# Side-chain substitutions in a minibinder against peptide deformylase

An arginine on a loop of the target marks this site, where further arginines border a hydrophobic patch of helix and strand. The target is peptide deformylase from the Terrabacteria group, and the binder is a 77-residue minibinder. Every structure and change in binding described here is computed rather than measured.

Target sequence: MVTVRDSDAAVLRRRSRPIRTVDRTTRQLVADMLVSMRRAQGIGLAAPQVGVPVRLFVADIGRGPLAVVNPRVRRRRGSQVGVEGCLSIPGVYGDVRRARAIEVEGRDLRGRRIVVTSEDLLARVVQHEIDHLNGRPRTSAPPAAPSRAPGGVRPRWPSGTSPWMKRRASSPASPN

Starting binder: MELDDDRTLELGDLEFDLFDSGDVYLLVVYWKDPDGDERQAIFLIEPDDDPDEVLEEISKDVPPGFDRDAVAEWLKN

This is the structural model for those sequences.
Amino acid sequence: MVTVRDSDAAVLRRRSRPIRTVDRTTRQLVADMLVSMRRAQGIGLAAPQVGVPVRLFVADIGRGPLAVVNPRVRRRRGSQVGVEGCLSIPGVYGDVRRARAIEVEGRDLRGRRIVVTSEDLLARVVQHEIDHLNGRPRTSAPPAAPSRAPGGVRPRWPSGTSPWMKRRASSPASPN
Amino acid sequence: MELDDDRTLELGDLEFDLFDSGDVYLLVVYWKDPDGDERQAIFLIEPDDDPDEVLEEISKDVPPGFDRDAVAEWLKN
């Protein structure tokens, strides 16, 4: 895990590169990231946080893993404010404004196009991880009082935000 | 093992990929929902995990009615 206090933390501030081909190396990275995220008791992780500046994130908010290669936000809807912390910035929490729902396109572990729709906590996590991929984590706010950190997790995930991912990105394209 | 890290199983309307990532496996299950859209779920599996416990986790997200014994046997290999 790369932190902002590490001498090599420059990777956290740079824009990550697209993955050209989803292959065994990509799948190995996903597995390693999921293991690292679980060991750190996190619910999201971006590849630059493990020192690999590629456009890949993983998330698991208690309903199973999500992995998205080359994510791009297609739609944003609504607004929410909630507490966020970051595995790369230990001990710092703050309120962050996010879209309440987002639609993200990218690629799955077979390299096929997918669309991931998320709301509430999962949408927050996905936007947080995409900020990491853009080299712009939302950590510039002053440290917030910790009174909000333990209450930021909802007791139940929205049904449409589970690890379900649509493979079909649009109606006109055939699946690969 | 690297040549076989893309093991695939097709069972009815379900498709399973097992990716060997060394210390762990990634299991991906694919299906179609009633609208015709393809869905998938990812599971992180350790080599010593009990296949019945893995199937219990799969059953939470994946449409019911698949041959659990066939999947369990496939996971062991």
């Amino acid at each position: 895990m790369v932190t902002v206090r590490d001498s090599d933390a420059a990777v956290l501030r740079r824009r990550s590169r697209p993955i050209r081909t989803v292959d065994r190396t990509t799948r190995q990275l996903v597995a390693d990231m999921l293991v690292s995220m679980r060991r750190a008791q996190g619910i999201g992780l971006a590849a630059p946080q493990v020192g690999v500046p590629v456009r890949l994130f993983v998330a698991d908010i208690g309903r199973g893993p999500l992995a998205v290669v080359n994510p791009r936000v297609r739609r944003r809807r609504g607004s929410q404010v909630g507490v966020e912390g970051c595995l790369s910035i230990p001990g710092v929490y703050g309120d962050v404004r996010r879209a309440r729902a987002i639609e993200v396109e990218g690629r799955d572990l077979r390299g096929r196009r997918i669309v991931v729709t998320s709301e509430d906590l999962l949408a927050r996590v996905v936007q947080h991880e995409i900020d990491h991929l853009n080299g712009r984590p939302r950590t510039s706010a002053p440290p917030a009082a910790p009174s909000r950190a333990p209450g930021g997790v909802r007791p139940r995930w929205p049904s449409g935000t589970s690890p379900w991912m649509k493979r079909r990105a649009s109606s006109p394209a055939s699946p690969n | 093992m690297e040549l076989d890290d893309d093991r695939t199983l097709e069972l009815g309307d379900l498709e399973f990929d097992l990716f060997d990532s060394g210390d762990v496996y990634l299991l991906v299950v694919y299906w179609k929902d009633p609208d015709g859209d393809e869905r998938q779920a990812i599971f992180l599996i350790e080599p010593d995990d009990d296949p019945d416990e893995v199937l219990e986790e799969i059953s939470k997200d994946v449409p019911p009615g698949f041959d659990r014994d066939a999947v369990a046997e496939w996971l062991k290999n």

That loop arginine is R110, which initially forms salt bridges with binder E15 and D17 and lies against binder Y30. Along the target's helix, binder D6 pairs with R27, while F19, V24, L26 and L44 supply nonpolar contacts. Binder Q40 hydrogen-bonds to target D108, and binder I42 rests on target P65 and A67. Each variant is built on the best binder so far, called the reference, and compared with it.

1. In the D17A+E38L variant, the binder's predicted hold on the target is far weaker. Alanine on strand 2 gives up the salt bridge to target R110, while leucine on strand 4 settles against target R112, which E38 only grazed. The binder shifts, and its Q40 loses the hydrogen bond to target D108. Removing polar groups beside arginines may be costly, but neither substitution can be blamed alone.

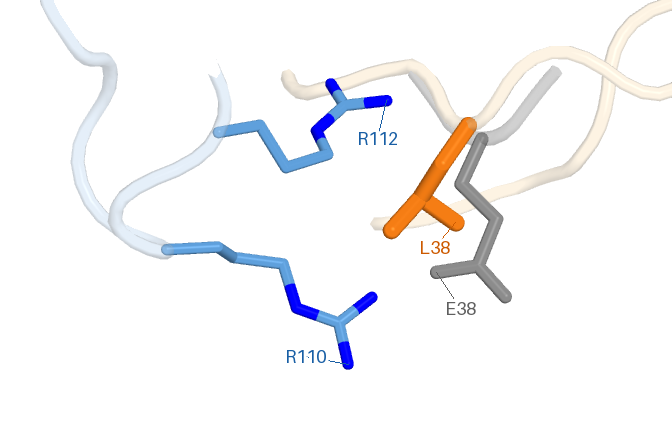
E38L near target R110 and R112, with the old binder overlaid on the new pose, the old side chain gray, the new one orange and target residues blue. Only one of the repeated predictions is pictured each time, with dashes for its possible hydrogen bonds; the text goes by what most predictions agree on, which may be fewer bonds.

2. L26Y likely makes the binder far looser than the reference. Leucine on strand 3 sits against V30 and A31 of the target's helix, whereas the tyrosine variant cannot be placed reliably. A rigid ring with a polar tip is probably too much for this small nonpolar surface.

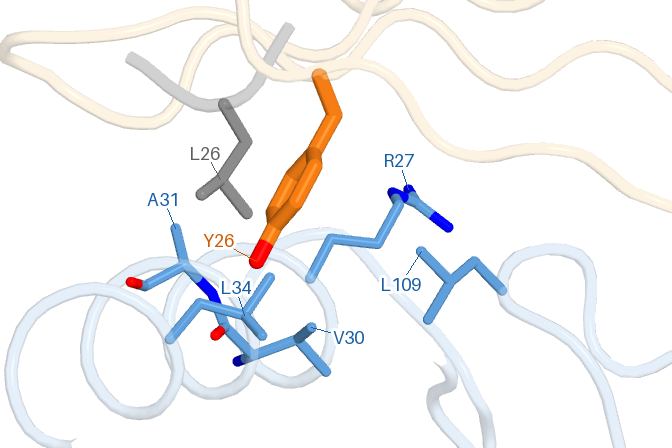
L26Y with target R27, V30, A31, L34 and L109.

3. The predicted affinity of the Y30F variant, set against the reference, comes out ahead. Tyrosine on strand 3 contacts target R110, while phenylalanine spreads across D108, L109 and R110. As the pose adjusts, binder E15 gains a salt bridge to target R112, binder F19 trades target L109 for Q28, and binder Q40 moves a hydrogen bond from target D108 to the L109 backbone. Shedding the hydroxyl may let the ring fit the loop more closely. This variant becomes the reference.

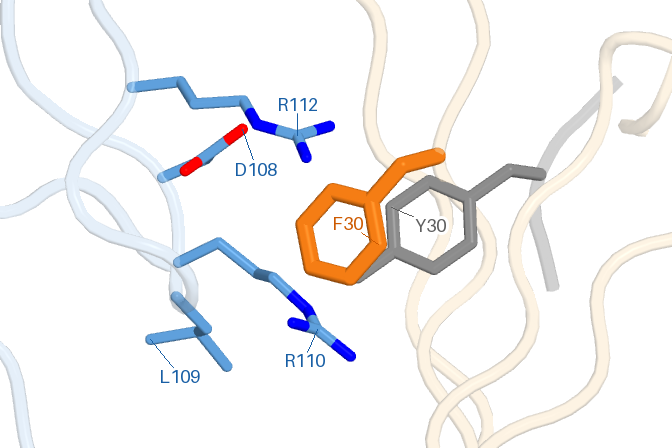
Y30F beside target D108, L109, R110 and R112.

4. With Q40K, the binder's modelled hold is much weaker. Glutamine on strand 4 hydrogen-bonds to the target backbone at A67 and L109 and leans on D108. With lysine, no dependable binding arrangement emerges. An amide can both donate and accept hydrogen bonds, whereas lysine only donates and brings a charge that this spot may not accommodate.

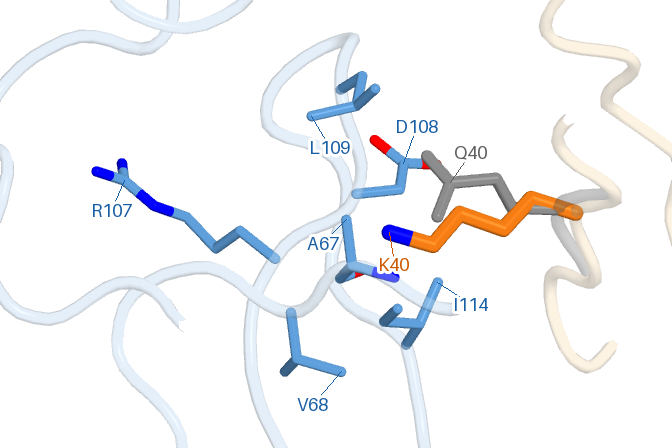
Q40K overlaid on the earlier pose, near target A67, D108 and L109.

5. L44Y is expected to make a far looser binder than the reference. Leucine on strand 4 lies against L34 and R38 of the target's helix, and with tyrosine there the binder's placement becomes uncertain. The ring's bulk, its hydroxyl or both may disturb the fit.

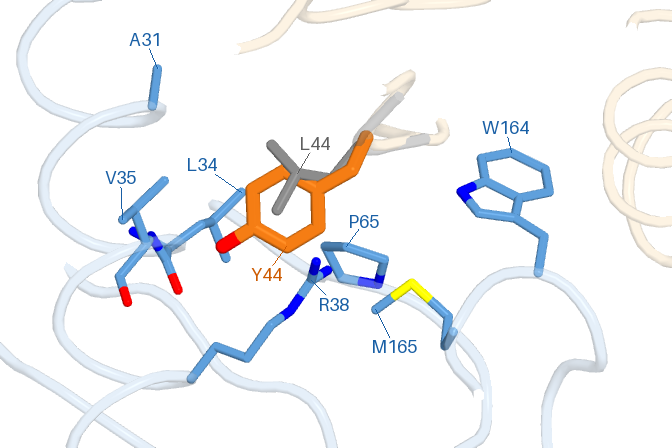
L44Y overlaid on the earlier pose, near target L34, V35 and R38.

6. The computed affinity of the D5W variant comes out about even with the reference. The loop aspartate touches target R24 and forms a salt bridge with it, while tryptophan lies against target R27 and L109. The binder moves, and its D6 loses the salt bridge to R27. New packing may roughly repay the lost charge pairing, and D5 stays.

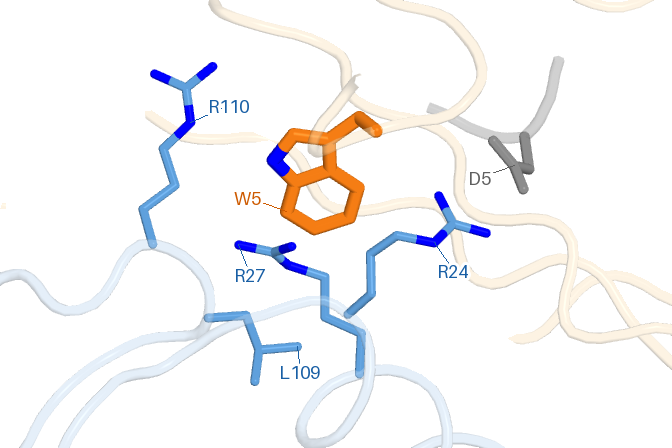
D5W with target R24, R27, L109 and R110, the old binder overlaid on the new pose.

7. In the F30Y+L44F variant, the predicted hold is far weaker. In a shifted pose, the restored tyrosine keeps target D108 and R110 but loses L109, while F44 adds target V35 to L34 and R38. Undoing Y30F plausibly accounts for part of the loss. A ring at position 44 may also fit poorly, as L44Y suggests, but the effects are not separated here.

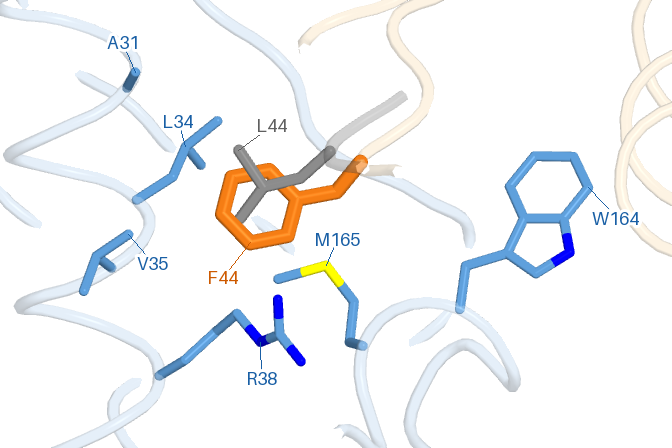
L44F among target A31, L34, V35 and R38.

8. S21Q+D49Y likely makes the binder much looser than the reference. Loop residue S21 uses its backbone to hydrogen-bond with target Q28. Glutamine bonds to target R24 and Q28 and touches R27, while loop position 49 has no lasting contact in either form. The repositioned binder gains contacts through F19, D20 and I42, but its V24 leaves target V35 and its L26 leaves target V30. Extra hydrogen bonds may not compensate for disturbed hydrophobic packing, though each substitution's share is unknown.

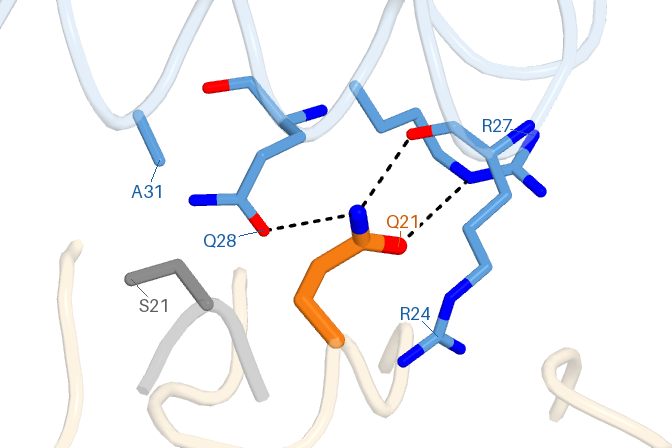
S21Q with target R24, R27, Q28 and A31.

9. Set against the reference, the predicted affinity of D5E comes out about level. The longer loop side chain keeps its charge but, in a shifted pose, only brushes target R24, where aspartate made a salt bridge. As with D5W, that pairing appears dispensable. The substitution is not kept.

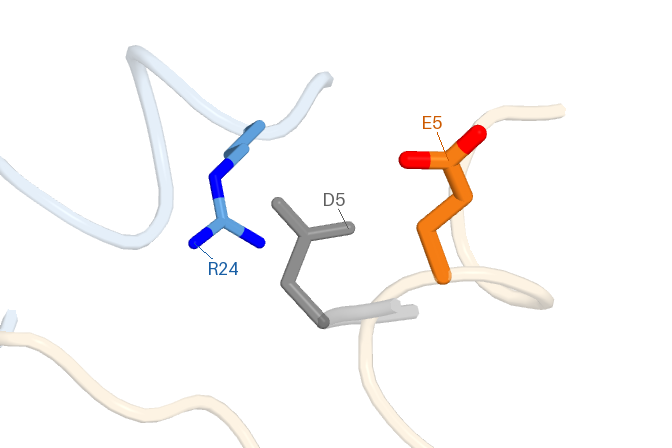
D5E beside target R24.

10. In the D13G variant, the computed hold is essentially unchanged. Neither aspartate nor glycine at this loop position makes a persistent contact with the target. The pose moves, but there is no direct interaction to lose, and the reference stands.

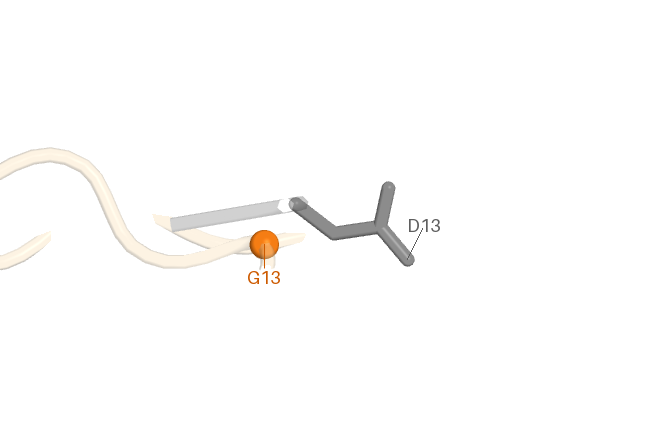
D13G, with no target residue near enough to be drawn.

11. F19L+F43N likely leaves the binder neither tighter nor looser. On strand 2, leucine keeps phenylalanine's contacts with target R24 and R27 but loses Q28, which gains a hydrogen bond from binder S21 as the pose changes. On strand 4, N43 skims target P65, whereas F43 had no stable partner. A ring at position 19 seems unnecessary in this combination, which is not carried forward.

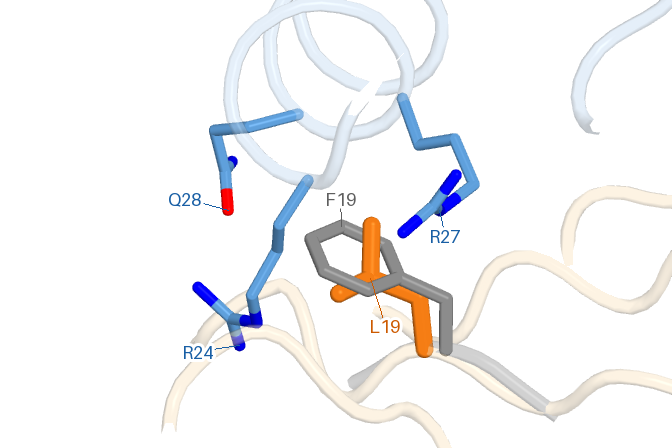
F19L with target R24, R27 and Q28.

12. The modelled affinity of the D6E variant comes out ahead of the reference. Aspartate on strand 1 forms salt bridges with target R24 and R27, and glutamate, in an adjusted pose, retains only the one with R27. Longer reach might give that pair better geometry, but the contacts alone do not explain the gain. The reference now carries D6E+Y30F.

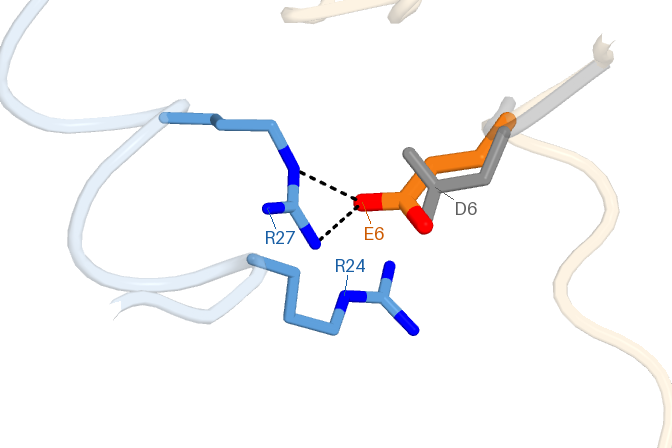
D6E beside target R24 and R27.

13. With S21T, the binder's predicted hold is far weaker. The backbone hydrogen bond from this loop position to target Q28 gives way to packing against Q28 and A31. The binder shifts, bringing its L26 against target A31 and its V28 against target L109. Threonine adds only a methyl group, yet branching so near the backbone may unseat the loop.

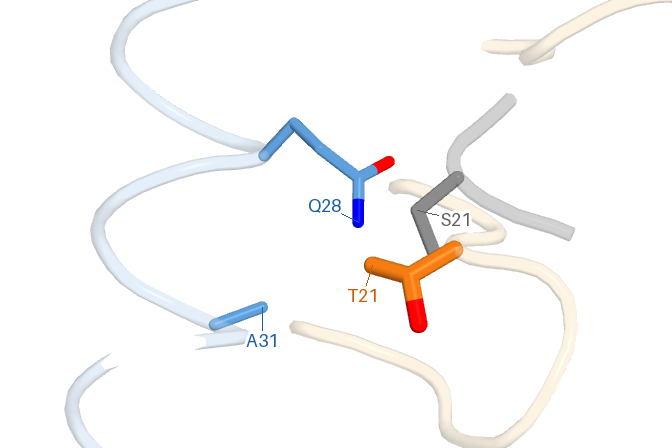
S21T beside target Q28 and A31.

14. R39E is expected to make the binder about as tight as the reference. Arginine on strand 4 scarcely reaches target V115, whereas glutamate forms a salt bridge with target K166. In the new pose, binder D33 also pairs with K166 and binder E38 engages target R167. However, binder E15 loses its packing against target R110 and its bridge to R112, and binder F30 leaves target D108. Gains and losses seem to cancel, and R39 stays.

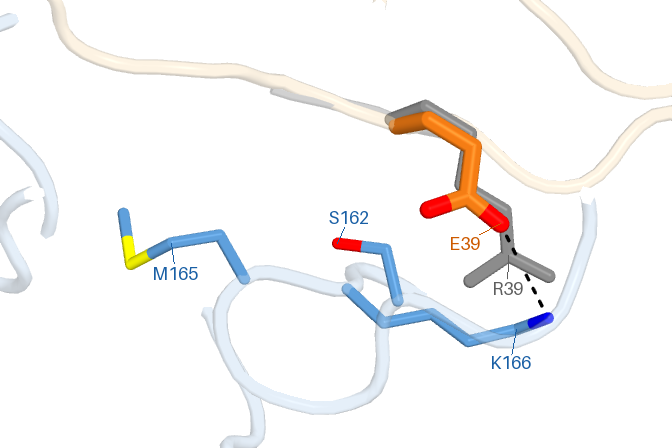
R39E with target S162, M165 and K166, the old binder overlaid on the new pose.

15. The predicted affinity of D17S+E38N, set against the reference, comes out ahead. Serine replaces the salt bridge to target R110 with a hydrogen bond. Asparagine gives up a salt bridge to target R112, lying against it and bonding to the R113 backbone. With the shift in pose, binder E6 gains a bridge to R110, binder E6 and L26 press against target R27, and binder E15 loses its R110 packing and R112 bridge. Unlike D17A+E38L, tried on the starting binder, this pair retains hydrogen-bonding side chains, which may explain the difference. Both substitutions enter the reference, their separate contributions unknown.

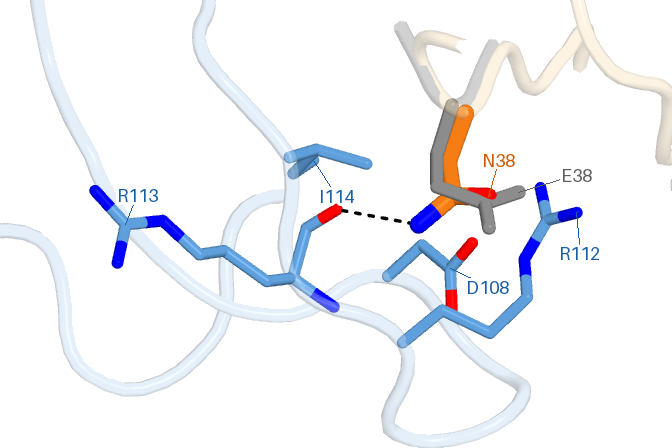
E38N with target D108, R112, R113 and I114.

16. In the E2K+L44M variant, the modelled hold is about the same. Loop position 2 has no steady partner before or after. Methionine covers target L34 and R38 as leucine does, although binder L26 loses contact with target R27. A flexible nonpolar chain seems to fit where rings may not. Neither substitution is kept.

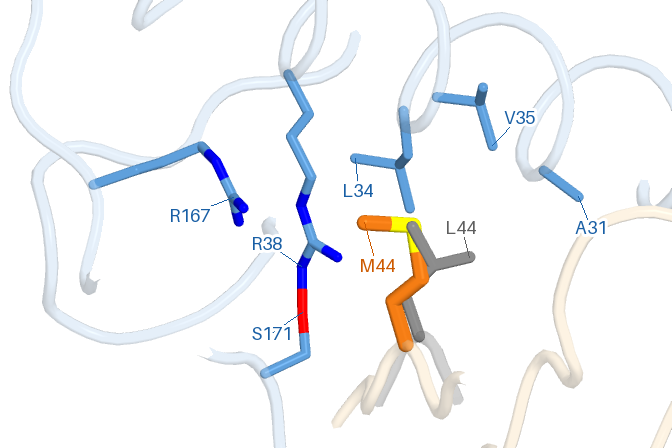
L44M among target A31, L34, V35 and R38.

17. E15V likely makes the binder neither tighter nor looser than the reference. Valine on strand 2 only grazes target R110, where glutamate formed a salt bridge. The pose shifts, and binder E6 and S17 also lose their polar links to R110. The contacts do not explain why this costs so little, and the result cautions against treating these links as essential. E15 remains.

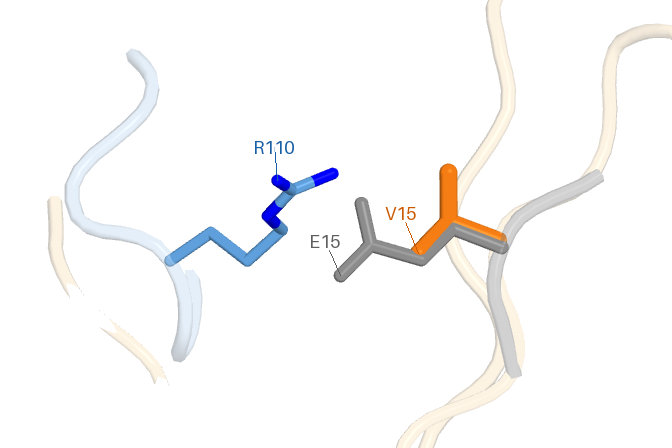
E15V beside target R110.

18. The computed affinity of the D4G variant comes out roughly even with the reference. This loop position makes no sustained target contact with either residue, which probably explains the indifference. The substitution is not adopted.

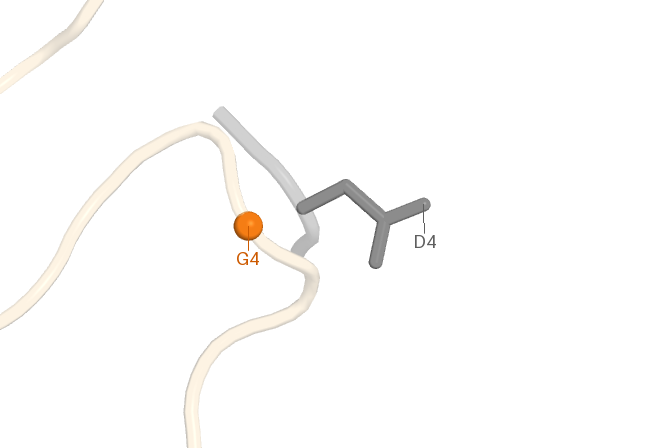
D4G, with no target residue close enough to be shown.

The best design overall carries D6E+D17S+Y30F+E38N. It is predicted to bind far better than the starting binder, and its interface is modelled with confidence.

Final binder: MELDDERTLELGDLEFSLFDSGDVYLLVVFWKDPDGDNRQAIFLIEPDDDPDEVLEEISKDVPPGFDRDAVAEWLKN

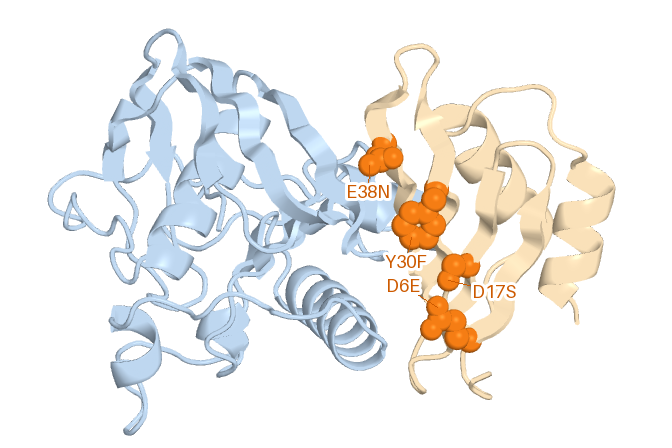
The final complex, with the target pale blue, the binder pale orange and the side chains that differ from the start as orange spheres.

At the target's D108–R110 loop, the predictions favor phenylalanine over tyrosine at binder position 30, along with glutamine at 40 to bond to the target backbone at A67 and L109. Facing the target's arginines, they favor glutamate at binder position 6, reaching R27 and R110, and the neutral polar pair of serine at 17 and asparagine at 38. Salt bridges from binder positions 5 and 15 appear optional.

Along the target's helix, they favor a small serine at binder position 21, leucine at 26, and leucine or methionine at 44. A hydrophobic residue at 19 and the untested V24 and I42 complete the packing. The changes to avoid, on these predictions, are tyrosine at 26 or 44, lysine at 40 and threonine at 21. Phenylalanine at 44, glutamine at 21 and nonpolar residues at 17 and 38 also look unfavorable, although that evidence comes only from paired substitutions.